Edits to a nanobody against Daphnia CB1 cannabinoid receptor-interacting protein 1

The target is CB1 cannabinoid receptor-interacting protein 1 from Daphnia.

Target sequence: MGSFRLTLSLHKEPDNKPVFCKVDGQRFAQPRTVKFLADSKYRVDVNIRPAKTVRGIAVMEKSLEVTDNSSKLEDENASSYSAQFQLDNLQPSKKGQRESVSLHVKVNTFTTTLQIKIYKANSTQHCDWGTTVHSIEYECHTDQQNNSIKIVKDTFR

Starting nanobody, numbered sequentially along the chain: QVQLQESGGGLVQPGGSLRLSCAASGSISRIDEMGWYRQAPGKQREPVAISASSGHTVYAEPVKGRFTISRDNAQNKVYLQMNSLKPEDTAVYYCWLEDDDTNEISWGQGTQVTVSS

Predicted structure:
């Protein structure tokens, strides 16, 4: 009752290429840094099991237009949503730094923060290689008293 | 501003081994990732292996289990131990690195590896 799994996937548009990460270890707040290319469009896919209604998706505090893909699933006990975003006007990450990107999925109040690095637009060959991020799985527990969500475990796949 | 020098290439029979070395010099601030790409005649350059300063490694599927990447952070060197070599491993092998403080990616001139059957 009080648990569900939320899986995020990120792909660069239009070629539908998965994102890649650097494994920074203990140099920064998070051990993994997701790589983004400046001035590029991305798609976030949210898959939830058991099925839940998503009322919205926001990235970097910007609400996104959500597409409900749940009817395309074979499993009626799962839901699927997607949204597109662009890293508009963001500069490549500064010298020796990592950025943070907030992601909100409005199924109650799911929130996560991704550690990222933004590469120059012409660095596609380097940005699009490394450790492939097929998905990020979040094991979540609901606190019915506070109507809140606690992420118990996150796993990069 | 960073120079990369590969060494250790050569001619080897199938089943043999080679160890590639790459040394970085010049204006180096903080090396994060170092690694190897290769380019066979008539083909696009393809990734081989990455070594992150954290110790994490990534291998391309064709070389997994046969190649081992390692690095010496004190000397800014990266190595590629290539075992059980096959004719399809024949290529020019390029060293590369990412300097995290300058956000620059540097490439070496390449070293030829030839596996003749």
């Amino acid at each position: 009752m009080g648990s569900f799994r939320l899986t995020l996937s990120l792909h660069k548009e239009p070629d539908n290429k998965p994102v890649f990460c650097k494994v920074d270890g203990q140099r920064f707040a998070q051990p993994r840094t997701v790589k983004f290319l400046a001035d590029s469009k991305y798609r976030v896919d949210v898959n939830i099991r058991p099925a839940k209604t998503v009322r919205g998706i926001a990235v970097m505090e910007k609400s996104l237009e959500v597409t409900d893909n749940s009817s395309k699933l074979e499993d009626e006990n799962a839901s699927s949503y997607s949204a597109q975003f662009q890293l508009d006007n963001l500069q490549p990450s500064k010298k020796g730094q990592r950025e943070s990107v907030s992601l909100h999925v409005k199924v109650n109040t799911f929130t996560t923060t991704l550690q990222i690095k933004i590469y120059k637009a012409n660095s596609t060959q380097h940005c699009d290689w490394g450790t492939t991020v097929h998905s990020i799985e979040y094991e979540c527990h609901t606190d019915q008293q506070n109507n809140s969500i606690k992420i118990v475990k996150d796993t990069f796949r | 501003q960073v120079q990369l020098q590969e060494s250790g290439g050569g001619l080897v029979q199938p089943g043999g081994s080679l160890r590639l070395s790459c040394a970085a010099s010049g204006s180096i601030s903080r090396i994060d990732e170092m690694g190897w790409y290769r380019q066979a005649p008539g083909k696009q350059r393809e990734p081989v292996a990455i070594s992150a300063s954290s110790g994490h490694t990534v291998y391309a599927e064709p070389v997994k289990g046969r190649f081992t990447i390692s690095r010496d952070n004190a000397q800014n060197k990266v190595y590629l131990q290539m075992n059980s070599l096959k004719p399809e491993d024949t290529a020019v092998y390029y060293c590369w690195l990412e300097d995290d403080d300058t956000n620059e990616i540097s490439w070496g001139q390449g070293t030829q590896v030839t596996v003749s059957s």

All structures and binding effects described here are computed, not measured.

Variant 1 applies S54A and E104D to the starting nanobody, the first baseline, and leaves predicted binding about the same. In CDR2, S54 hydrogen-bonds to the backbone of target V23 and rests against D24, whereas alanine only packs on V23. In CDR3, E104 merely grazes target K120, and aspartate finds no steady partner. Neither edit is kept.

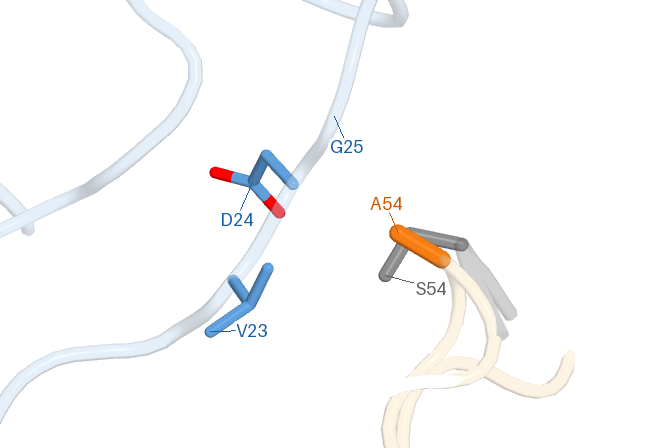
S54A beside target V23, D24 and G25, with the old side chain gray, the new one orange and target residues blue. Each close-up shows one of several predicted models, with close polar atoms joined by dashes; the text goes by what most predictions agree on, which may be fewer bonds.

Variant 2, I50R with V58A, is predicted to impair binding. In the baseline, these CDR2 residues cover adjacent target positions, I50 lying against W129 and V58 against G130 and T131. The variant cannot be placed reliably, but either the added charge or the smaller side chain could disturb this packing.

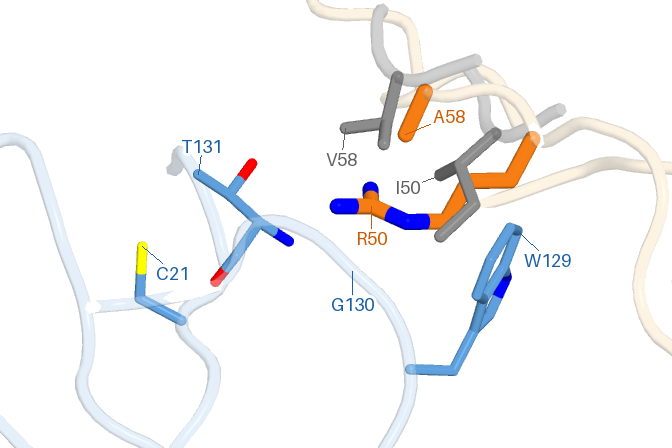
I50R and V58A near target W129, G130 and T131.

Combining D32W and I105P in variant 3 is predicted to impair binding strongly. D32 in CDR1 forms salt bridges with target K22, R27 and R98, while I105 in CDR3 contacts target H126. The new contacts are uncertain. Tryptophan cannot supply those salt bridges, which makes it a plausible cause.

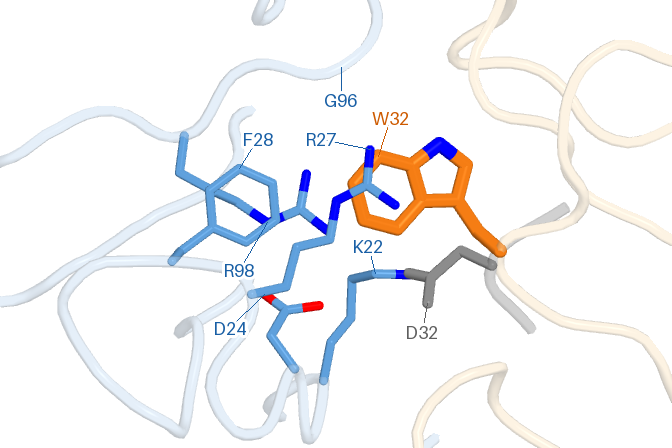
D32W among target K22, D24, R27 and R98.

Variant 4 carries S54G and D100S, which together are predicted to impair binding severely. D100 in CDR3 pairs with target R27, R98 and K117 and shares a backbone hydrogen bond with G96. No dependable complex emerges. Serine gives up the charge with little nonpolar surface in return, and glycine removes the hydroxyl beside target V23.

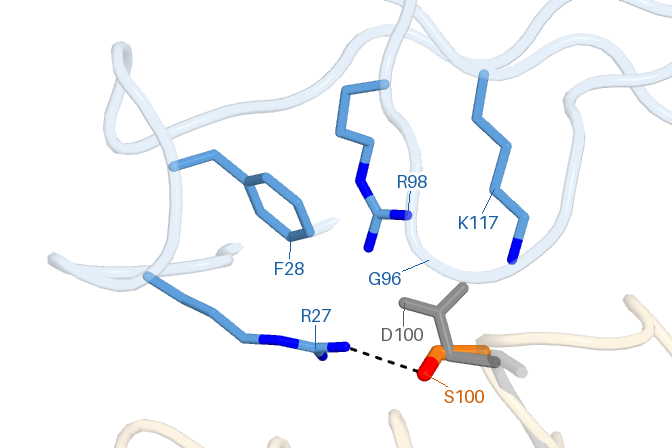
D100S near target R27, G96, R98 and K117.

With S53H and S54G, variant 5 shows no appreciable change in predicted binding. H53 packs against target R27, which serine only brushed, while G54 loses the hydrogen bond to target V23. Binder W96 and E98 also lose packing on target W129 and H126, respectively. Gains and losses may cancel, but the tolerance of glycine here points toward D100S as the problem in variant 4. The baseline stays unchanged.

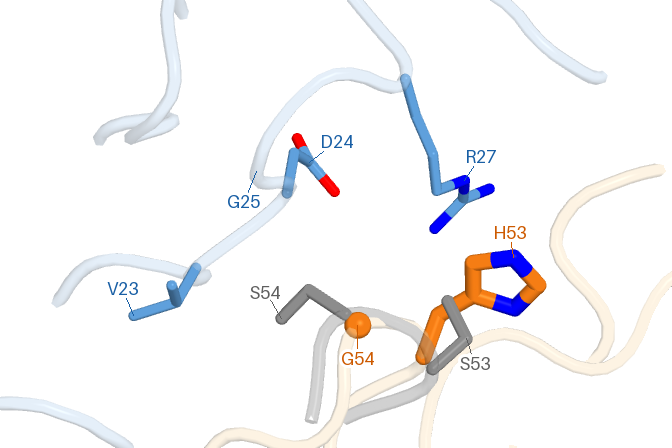
S53H and S54G beside target V23, D24 and R27.

Variant 6 pairs D32W with I50V and is predicted to impair binding greatly. Its placement is unresolved, but valine shortens the side chain facing target W129, and tryptophan again removes the acid amid three basic target residues. Two large losses sharing D32W cast suspicion on that edit without isolating it.

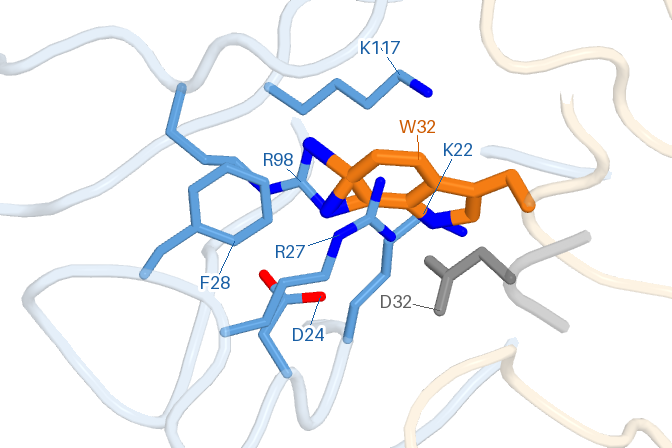
D32W with target K22, R27, F28 and R98.

V58P alone, in variant 7, is predicted to impair binding. Valine lies against target G130 and T131, and no trustworthy arrangement is found with proline. Lacking an amide hydrogen and restricting the backbone, proline may distort this part of CDR2.

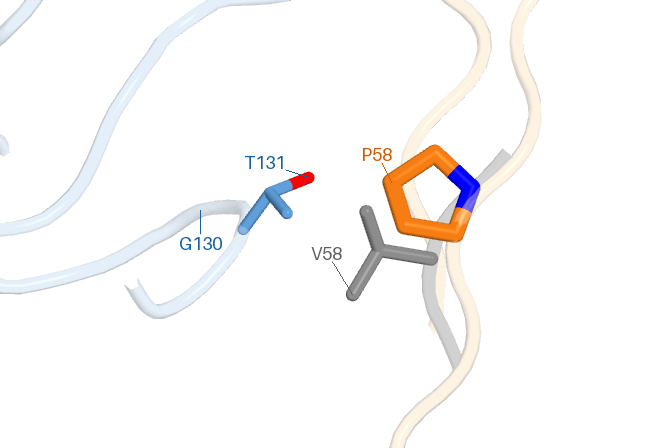
V58P next to target G130 and T131.

Variant 8 introduces R30Y and I105P and is predicted to improve binding. In CDR1, R30 holds a positive charge close to target R27, whereas tyrosine packs on that arginine, plausibly relieving repulsion. P105 retains the contact with target H126. Elsewhere, binder D100 and E104 gain packing on target G96 and K120, although D100 loses its salt bridges to R98 and K117 and binder W96 leaves target W129. The two edits cannot be credited separately, and both enter the baseline.

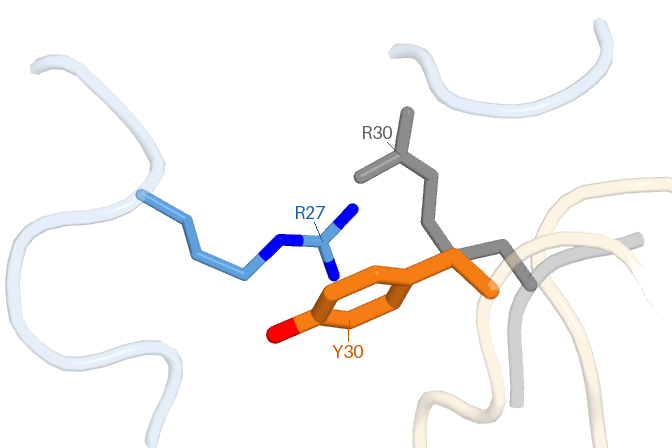
R30Y beside target R27.

In variant 9, D32F and D100Y are predicted to impair binding sharply. Baseline D32 bridges to target K22, R27 and R98, and D100 also pairs with R27. Where the rings would sit is unclear, but replacing two acids with bulky aromatics probably suits this basic patch poorly.

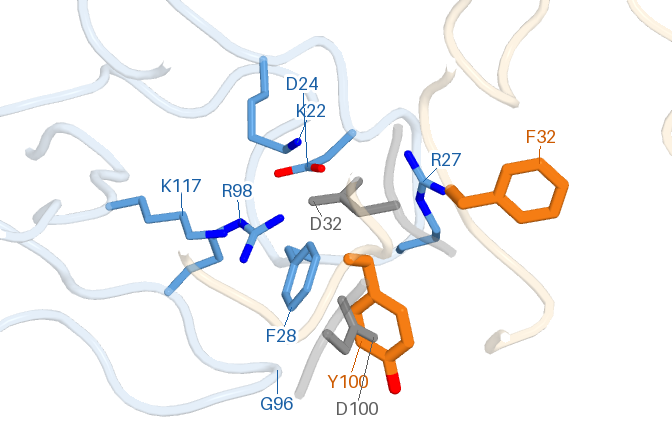
D32F and D100Y among target K22, R27, R98 and K117.

Variant 10, the single CDR3 edit D101Y, is predicted to impair binding. Aspartate packs against target K95, while tyrosine instead hydrogen-bonds to it through the binder backbone. Losing a negative charge near the lysine may matter, though the contacts do not settle the cause.

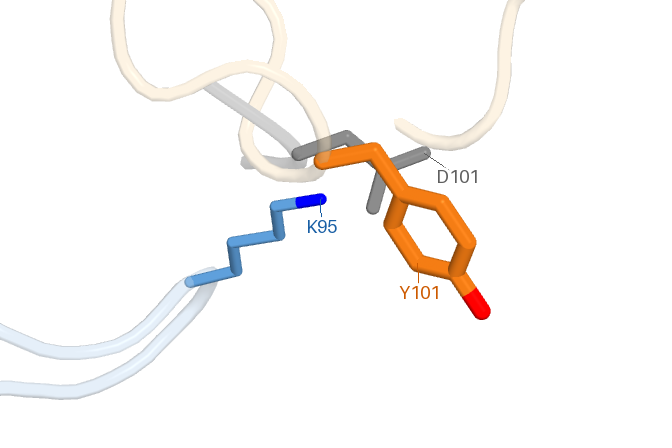
D101Y beside target K95.

E98I, the only edit in variant 11, is predicted to impair binding strongly. This CDR3 glutamate forms salt bridges with target K22 and K117, and both hydrogen-bonds to and packs on H126. The isoleucine variant has no well-defined bound position. Its side chain can make none of those polar interactions, which likely explains the loss.

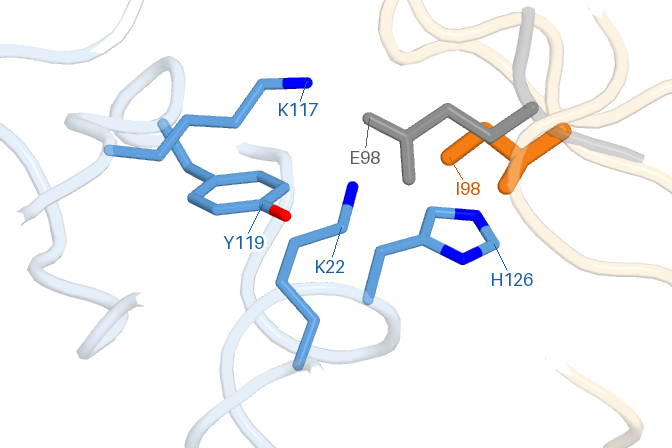
E98I among target K22, K117, Y119 and H126.

Variant 12 combines I50V with D100V and is predicted to improve binding. V100 gives up the salt bridge to target R27 and the backbone bond to G96, but packs on F28 as well as G96 and hydrogen-bonds through its backbone to K117. Binder D99 and T102 add backbone bonds to target K117, and D101 bonds to the backbone of target G96. Meanwhile, binder D32 loses its bridge to target R27, N103 loses its bond to target S93, and V50 scarcely reaches target W129. A compact hydrophobic residue at position 100 appears to seat CDR3 better, offering packing that serine could not. Both edits are carried forward.

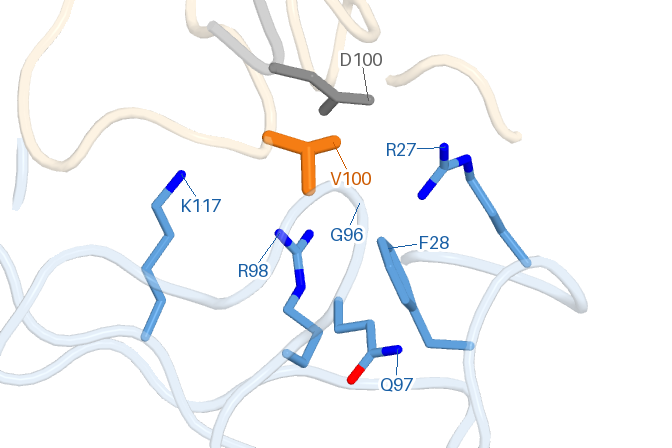
D100V near target R27, F28, G96 and K117.

Together, Y30T and A52Y in variant 13 are predicted to impair binding severely. In this baseline, Y30 lies against target R27 and G96, and A52 in CDR2 just reaches target V23. Without a reliable complex, lost aromatic packing at position 30 and crowding at position 52 both remain possible explanations.

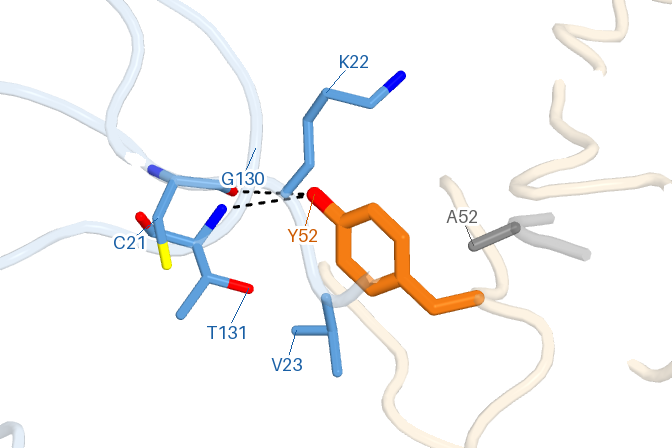
A52Y near target K22, V23, G130 and T131.

Variant 14, with V58K and V100E, is predicted to impair binding greatly. Both edits put long, charged side chains where valines pack, V58 on target G130 and V100 on target F28 and G96. The resulting contacts are undetermined, and either site could be responsible.

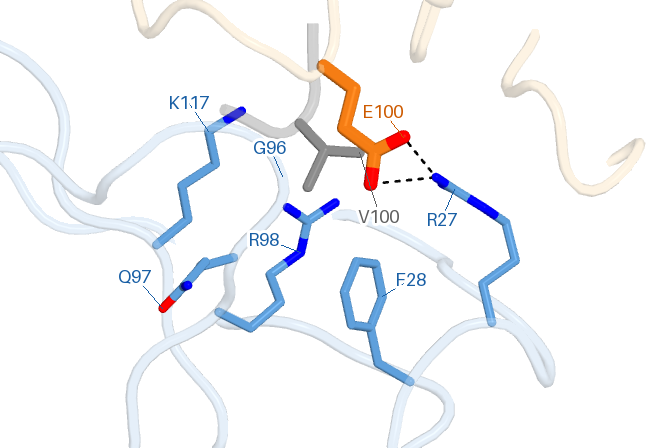
V100E among target R27, F28, G96 and R98.

D32A and H56Y make up variant 15, which is predicted to impair binding strongly. Alanine cannot maintain the salt bridges from D32 to target K22 and R98. Tyrosine replaces a CDR2 histidine that packs on target V23 and hydrogen-bonds to T131. The variant has no convincing placement, but it suggests that lost charge at position 32 may matter even without added bulk.

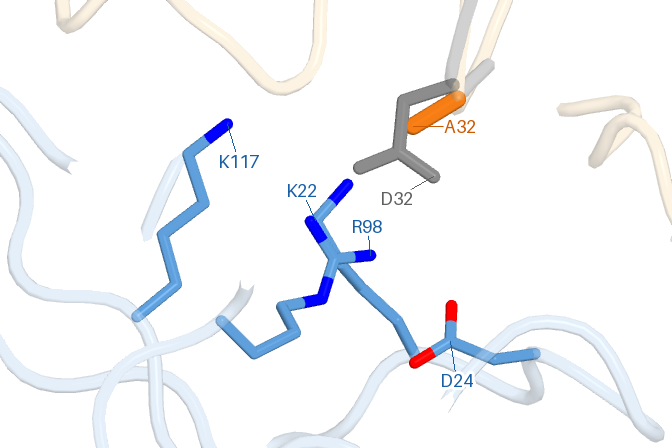
D32A laid onto the baseline's pose, with target K22, D24, R98 and K117.

Variant 16 makes the reversion V50I and is predicted to improve binding. Isoleucine, one carbon larger, restores packing on target W129, and framework Y37 gains a contact with the same ring. The edit is kept. This result also implies that D100V drives the gain in variant 12, despite the accompanying I50V.

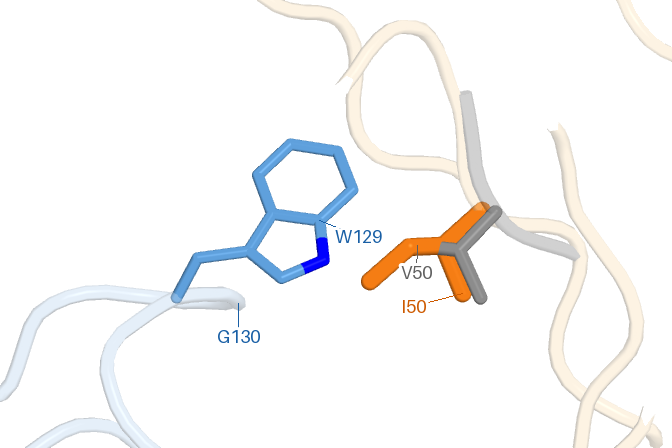
V50I beside target W129 and G130.

Variant 16 is the best design overall. It differs from the start by R30Y, D100V and I105P, which together are predicted to improve binding greatly, and its interface is modelled with confidence.

Final sequence: QVQLQESGGGLVQPGGSLRLSCAASGSISYIDEMGWYRQAPGKQREPVAISASSGHTVYAEPVKGRFTISRDNAQNKVYLQMNSLKPEDTAVYYCWLEDVDTNEPSWGQGTQVTVSS

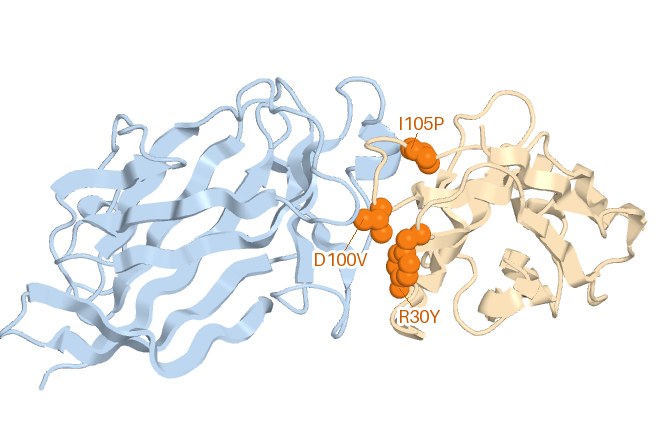
The final complex, with the target pale blue, the binder pale orange and the side chains changed by R30Y, D100V and I105P as orange spheres.

Against this target, the predictions favor acids at binder positions 32 and 98, facing target K22, R98 and K117. The evidence for E98 is direct, while D32 is only ever replaced alongside another edit, each time with a large predicted loss. Position 100 does best with valine against target F28 and G96, and position 101 prefers aspartate to tyrosine beside target K95. Around target W129 and G130, the predictions favor branched hydrophobic residues, with isoleucine at position 50 and valine at 58. Binder Y30 on target R27 and P105 on target H126 are favored as a pair, while positions 53, 54 and 104 appear more tolerant. The changes to avoid are removing either key acid, shortening I50 and placing proline at 58. Paired edits also caution against positive charge at 30, 50 or 58, a bulky ring at 52, and serine, tyrosine or glutamate at 100.